Interviewer: The target is beta-phosphoglucomutase from Flavobacteriales.

Target sequence: MKNIPTFIFDLDGVITNTEQYHYEAWKEISHELEYNLTKNKNEELKGVSRDKCLLKILNWAKIKISDEKFNYLLEKKNKIYLEKISKIDSSNIVNGIYDFITAAKKHDHSIALYSSSKNANYILNKLDLHSFFDAIVDGNSVKFSKPDPEGFSLAAKLTKSNPENCVVFEDSEAGIVAGNKINMTTVGVGNSKKLNVANRVFKEFKEIKFEDFQKC

Starting minibinder: MDPLKIDPDAYRRWFREFSRIFRALRSRADRDELTQEFVAIVLEAFRGGDPEDIDRRMQALLRRFAGR

Predicted starting complex, target first:
């Protein structure tokens, strides 16, 4: 087996700058529940599946709703989100990602995606990034979402990688916790105070160089 | 994990060939169609489809788009 790292990427906030569209969609849903979703509270929604995000919002708003209303709001959130991302293009690819992935592929590293979103394949296809990945795990691929390690474990298996030889790039605490649970190396992208459980944290992905992980 | 029904070696070969064909396609519509069908077959594999049938369908898909 090759002993070079396998790189496993989150999608939103790591490969693409689409986290803002998730926040905007949830803010609209929250307004229907008479709850003001702040950016600070939205940090707890990053990396979390759609259904669990709505459960968190309902808990914060102290509202109980029927199963029918719950499913309606999930579908409505997805529709709002899809409308917002329908216009994305290459300018929505995070700076540094394309160079990193290209270098990693050139040096025979396996590259995987794990996203809690069920829209990951749509986004990657729209940005012509789908073919760069050796494995794509999304919300449809797993039974348990982040912070459960199932999705990262599956990504490692599909790339024939030991978890200890995997490097995770994440912008969410839930995703970092998931990777840590199976002894992957975790790299946070964003606020170092909110992502302090990661092995390393960078403010922006462009600060990360492929050469920094040749000996991970 | 109970859900992993896919042979990882087969999965990796599918992705490698998919990537080669995708990058060679000139038509956006062909890229979209290839990707949608590829993803659908992969999801059936995760859901426990017959491995030999899944591989046969994947090879047929990839062959159909090769050379477009």
């Amino acid at each position: 087996m090759k002993n070079i790292p396998t790189f496993i990427f989150d999608l939103d906030g790591v490969i693409t700058n689409t986290e803002q569209y998730h926040y905007e969609a949830w803010k609209e849903i929250s307004h229907e529940l008479e709850y003001n979703l702040t950016k600070n509270k939205n940090e707890e929604l990053k990396g979390v599946s759609r259904d669990k995000c709505l459960l968190k919002i309902l808990n914060w708003a102290k509202i109980k709703i029927s199963d029918e209303k719950f499913n309606y709001l999930l579908e409505k959130k997805n529709k709002i989100y899809l409308e917002k991302i329908s216009k994305i293009d290459s300018s929505n690819i995070v700076n540094g990602i394309y160079d990193f992935i290209t270098a990693a592929k050139k040096h025979d590293h396996s590259i995987a995606l794990y996203s809690s979103s069920k829209n990951a394949n749509y986004i990657l296809n729209k940005l012509d990034l789908h073919s760069f990945f050796d494995a794509i795990v999304d919300g449809n691929s797993v039974k348990f979402s982040k912070p459960d390690p199932e999705g990262f474990s599956l990504a490692a298996k599909l790339t024939k990688s030991n978890p200890e030889n995997c490097v995770v790039f994440e912008d969410s605490e839930a995703g970092i916790v998931a990777g840590n649970k199976i002894n992957m190396t975790t790299v946070g992208v964003g606020n170092s105070k909110k992502l302090n459980v990661a092995n390393r944290v960078f403010k922006e992905f462009k600060e990360i160089k492929f050469e920094d992980f040749q000996k991970c | 994990m109970d859900p992993l029904k896919i042979d990882p070696d087969a999965y990796r070969r599918w992705f490698r060939e998919f990537s080669r064909i995708f990058r060679a396609l000139r038509s956006r519509a062909d890229r979209d169609e290839l990707t949608q069908e590829f993803v659908a077959i992969v999801l059936e594999a995760f859901r426990g489809g017959d491995p030999e049938d899944i591989d046969r369908r994947m090879q047929a898909l990839l062959r159909r788009f090769a050379g477009r």

Every structure and binding outcome here is computed, and none has been measured.

In the first round, does R12T make this a better binder?

Designer: No, it is predicted to be worse. The binder's R12, in helix 1, rests against the target's K160, and with threonine the binder has no reliable modelled position. Both original residues are positive, so arginine's value probably lies in its reach, which threonine lacks.

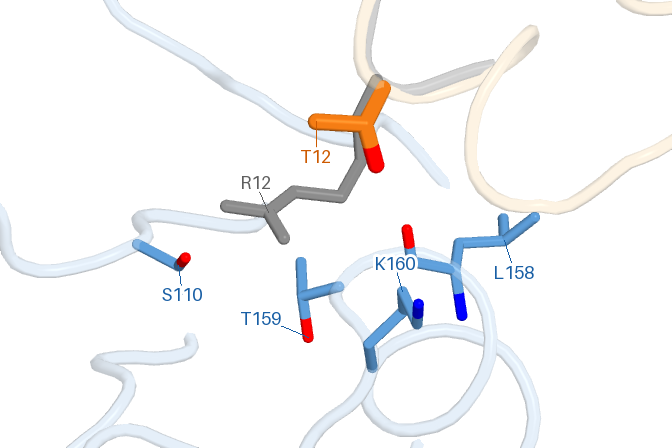
R12T on the earlier pose near target L158, T159 and K160, with the old side chain gray, the new one orange and target residues blue. These views use one predicted model apiece and draw its polar contacts as dashes; the text counts only contacts that most of the models share.

Interviewer: What does D9S do to binding?

Designer: It sharply impairs predicted binding. The binder's D9, also in helix 1, forms a salt bridge with the target's K160. Serine is shorter and uncharged, so it cannot supply that pairing, and no convincing complex emerges.

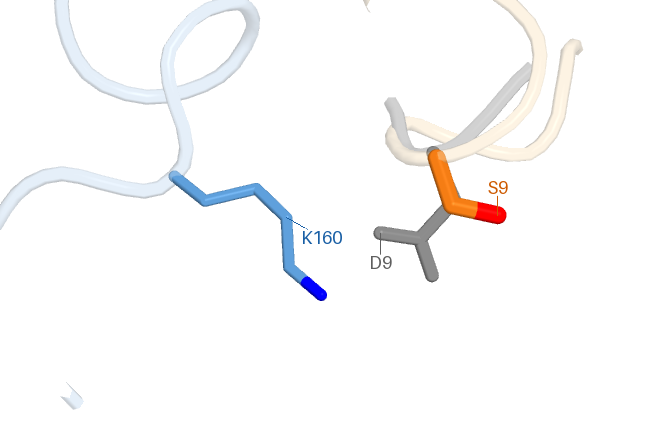
D9S on the earlier pose beside target K160.

Interviewer: I need a binder at least as good as the working design. Does D9W clear that bar?

Designer: No, it falls far short in the prediction, again without a dependable pose. A small polar replacement and a large aromatic one fare similarly, which suggests that the negative charge facing the target's K160 is what matters.

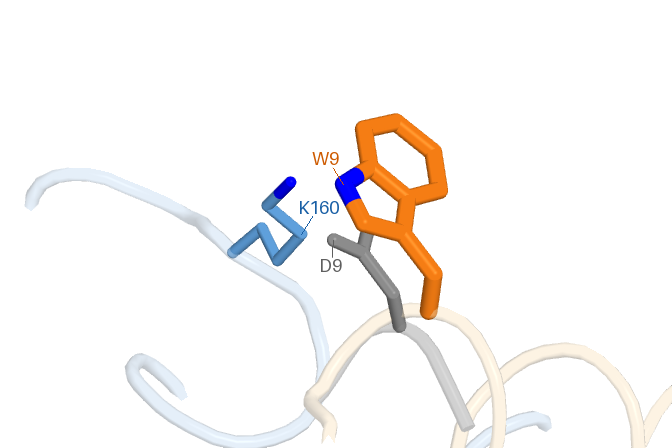
D9W on the earlier pose beside target K160.

Interviewer: Does F15R compromise binding?

Designer: No, it is a predicted improvement and joins the working design. In helix 1, phenylalanine lies against the target's H130, F133, D134 and I136. Arginine keeps the I136 contact and hydrogen-bonds to H130 and to the backbone of H130 and F133, although the binder's M1 loses touch with the target's E150. Backbone carbonyls here plausibly suit a hydrogen-bond donor better than a plain ring.

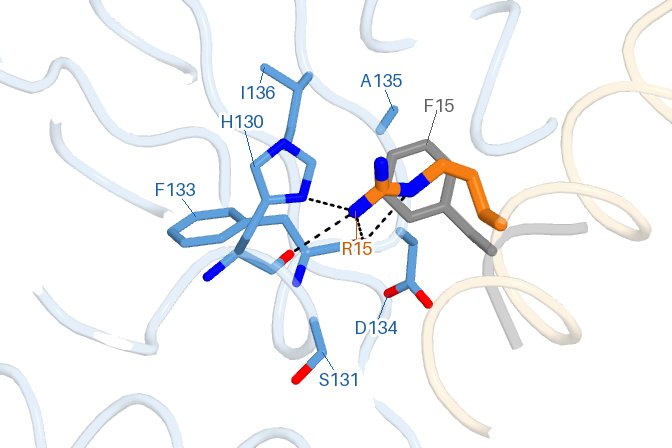
F15R among target H130, F133, D134 and I136.

Interviewer: Does R31Y make for a better binder?

Designer: No, a worse one by the prediction. The binder's R31, in helix 2, forms a salt bridge with the target's D128. With tyrosine the docking becomes uncertain, probably because a neutral ring cannot replace that attraction.

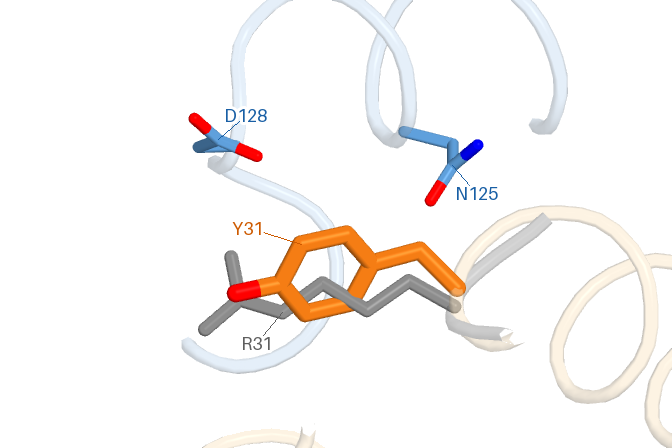
R31Y on the earlier pose near target N125 and D128.

Interviewer: What do I6T and F46Y together do to binding?

Designer: They greatly impair modelled binding, leaving no trustworthy pose. The binder's I6, in the opening loop, only grazes the target's L158, while F46 in helix 2 sits against S141 and L158. Both swaps add a hydroxyl near that leucine, which may prefer nonpolar neighbors, but their effects cannot be separated.

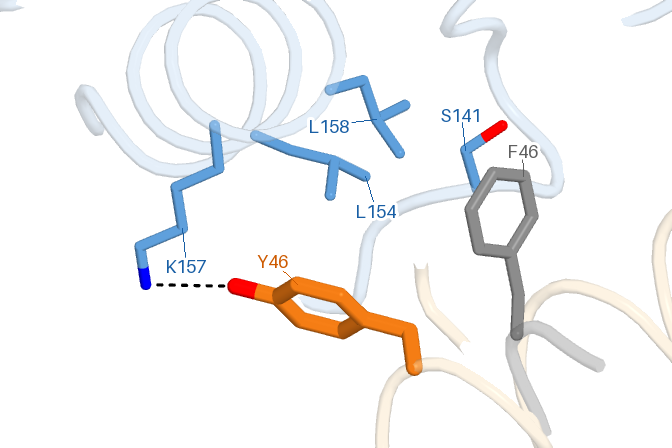
F46Y with target S141, L154, K157 and L158.

Interviewer: Is Y11W at least as good as the working design?

Designer: No, it is predicted to fall well short. The binder's Y11, in helix 1, nestles against the target's A135 and L158 and hydrogen-bonds to the backbone of I136. Tryptophan gives no settled placement. It is aromatic too, but its larger ring and differently placed donor probably cannot reproduce that fit.

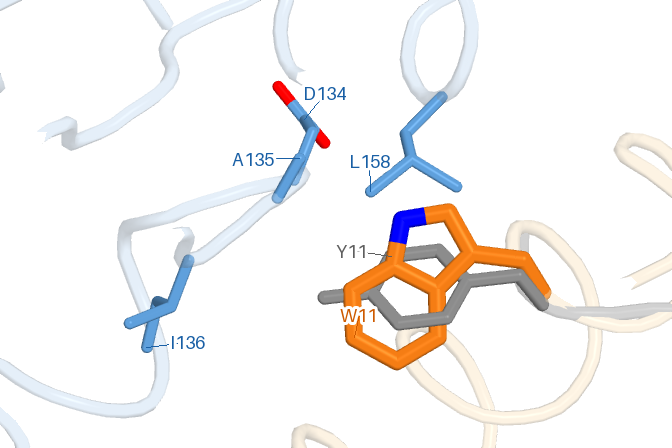
Y11W on the earlier pose near target A135, I136 and L158.

Interviewer: Does Y11M compromise binding?

Designer: Yes, severely in the model, and the pose is again uncertain. Methionine is flexible and nonpolar but has no hydroxyl to offer the target's I136 backbone. Taken with tryptophan, this suggests the site needs tyrosine's particular shape and hydrogen bond.

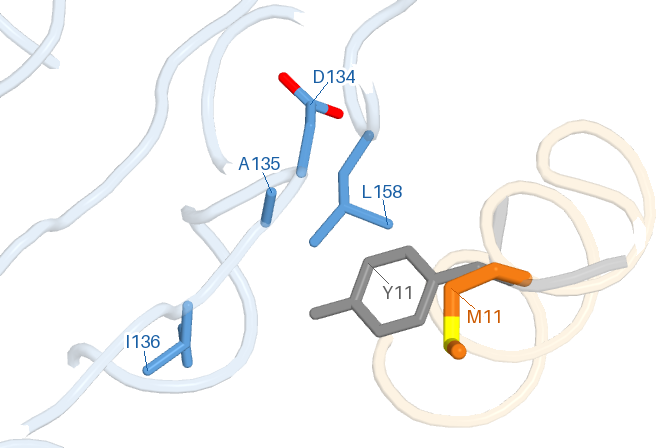
Y11M on the earlier pose near target A135, I136 and L158.

Interviewer: Does D32M improve the binder?

Designer: No, predicted binding is worse. The binder's D32, in helix 2, hydrogen-bonds to the target's N125. Methionine instead meets the target's L82 and Y122, and the binder shifts. Its D2, L4 and R15 gain contacts, but D9 and R12 lose the target's K160, and S19 loses its hydrogen bond to the target's S131 backbone. The aspartate may help hold the whole interface in register.

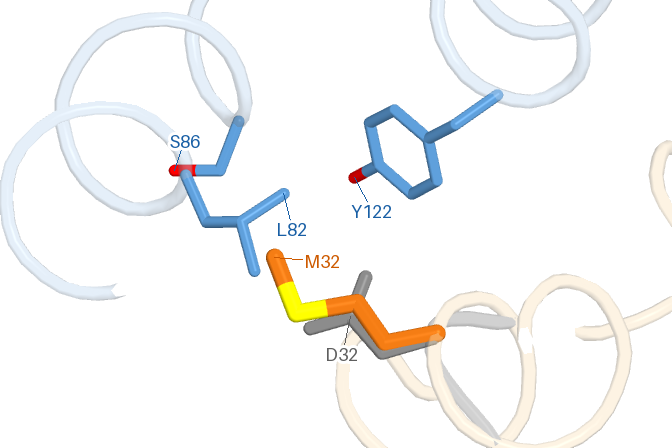
D32M near target L82, S86 and Y122, with the old binder laid onto the new pose.

Interviewer: How do P8V and S19A together affect binding?

Designer: They enhance predicted binding, and both are carried forward. In helix 1, P8 only brushes the target's K157, L158 and K160, whereas valine settles against L158 and K160. Alanine keeps serine's contact with the target's S131 but gives up the hydrogen bond to its backbone. Closer packing could explain the gain, as could alanine's preference for helices, but neither swap is tested alone.

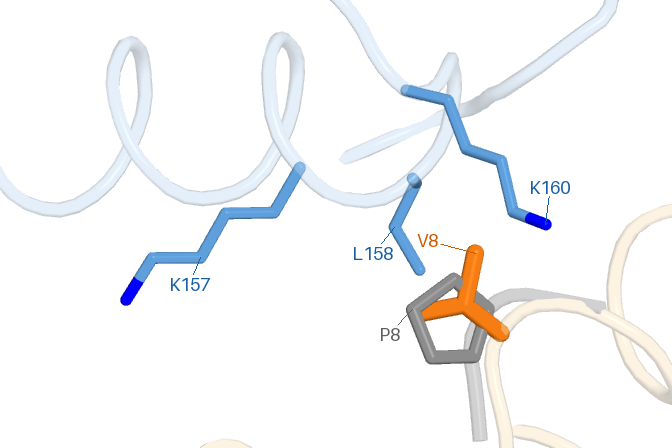
P8V beside target K157, L158 and K160.

Interviewer: Does T35V at least match the working design?

Designer: Yes, it surpasses it in the prediction and is kept. This helix 2 threonine touches the target's N125 and H130 and hydrogen-bonds to N125. Valine, similar in shape but nonpolar, retains only the packing against N125, while the binder's R23 gains a hydrogen bond to the target's S131 backbone. The hydroxyl seems dispensable, perhaps because its bond does not repay the cost of shedding water.

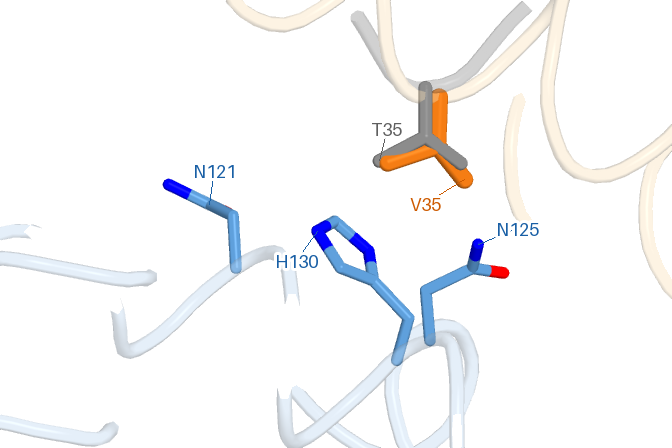
T35V near target N121, N125 and H130.

Interviewer: Does L43Q compromise binding?

Designer: No, it is a computed improvement and enters the working design. In helix 2, leucine leans on the target's N140, which glutamine hardly reaches, and the binder's L4 loses contact with the target's L154. The contacts do not explain the gain, though a polar side chain may be more comfortable in a loosely covered spot.

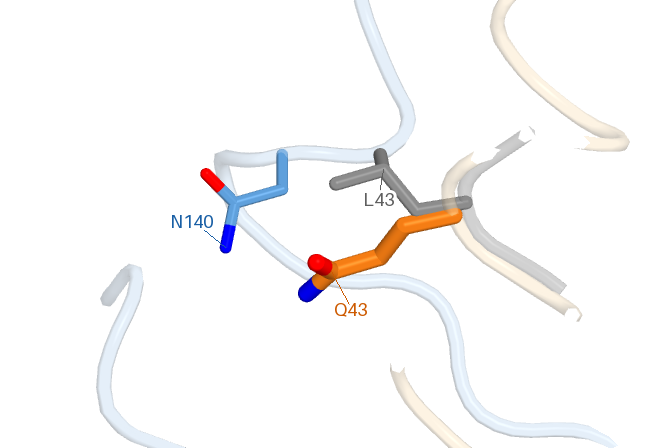
L43Q beside target N140.

Interviewer: Do F18L and R28W together make a better binder?

Designer: No, a much worse one, the model predicts. The binder's F18, in helix 1, covers the target's H130 and S131, while leucine just skims H130. R28, in helix 2, forms a salt bridge with the target's D128 and a hydrogen bond to the N125 backbone, while tryptophan merely grazes Y122. The binder shifts, its F22 leaving the target's S131 and its D32 and V35 leaving N125. Either swap, or both, could be responsible.

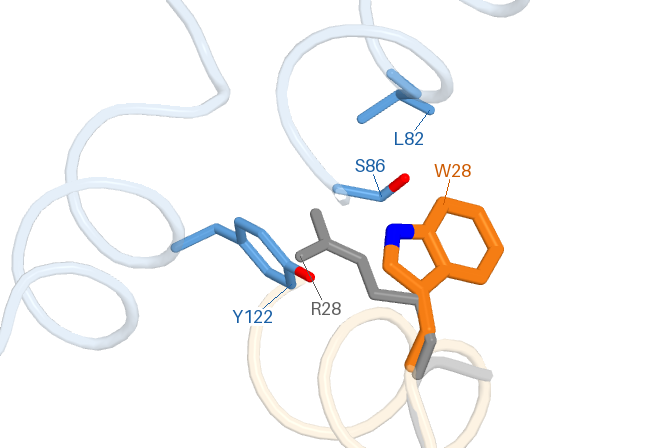
R28W near target L82, S86 and Y122, with the old binder laid onto the new pose.

Interviewer: What does V39F do to binding?

Designer: It impairs predicted binding. This helix 2 valine rests on the target's N121, and phenylalanine also reaches H130 and I136. The binder's F22 picks up H130, but both it and F18 lose the target's S131. The extra bulk seems to disturb neighboring packing, so a wider footprint need not be a better one.

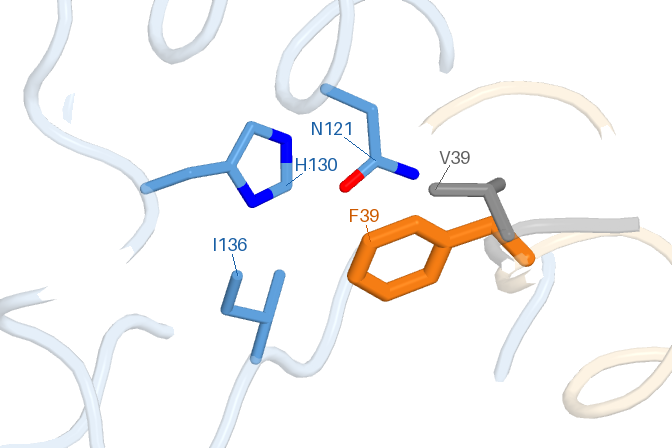
V39F among target N121, H130 and I136.

Interviewer: Is F18K as good as the working design?

Designer: No, it falls far below it in the prediction, with no credible pose. Lysine replaces the flat ring lying on the target's H130 and S131 with a flexible, charged chain. That probably sacrifices packing and puts a charge where it is poorly accommodated.

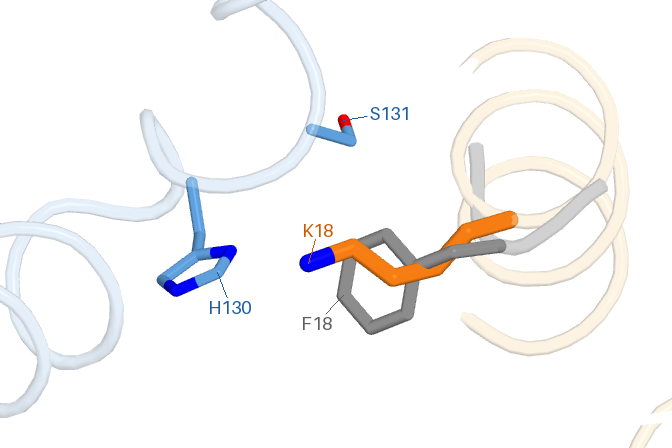
F18K on the earlier pose near target H130 and S131.

Interviewer: Which design is best overall?

Designer: The one carrying P8V, F15R, S19A, T35V and L43Q. It is predicted to bind far better than the start, with a confidently modelled interface.

Final sequence: MDPLKIDVDAYRRWRREFARIFRALRSRADRDELVQEFVAIVQEAFRGGDPEDIDRRMQALLRRFAGR

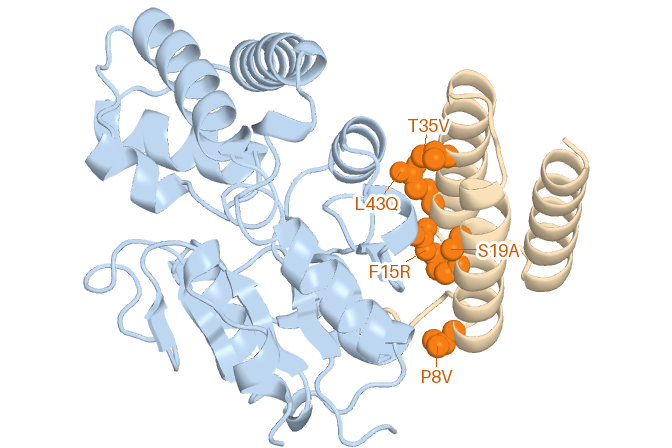
The final complex, with the target pale blue, the binder pale orange and side chains that differ from the start as orange spheres.

Interviewer: What does this target want from a binder?

Designer: In helix 1, the predictions favor a negative charge at position 9 and a long arginine at 12, both by the target's K160. They favor tyrosine at 11 for the target's A135, I136 and L158, arginine at 15 for its H130 and F133 backbone, and phenylalanine at 18 over its H130 and S131. Valine at 8 and alanine at 19 are supported as a pair.

In helix 2, they favor arginine at 31, aspartate at 32 for the target's N125, compact valines at 35 and 39, and glutamine over leucine at 43. R28, paired with the target's D128, and F46, against its L154 and L158, look worth keeping, though neither is changed alone. The predictions argue against neutralizing the salt bridges, replacing Y11, putting lysine at 18, or chasing extra contacts with larger nonpolar side chains at 32 or 39.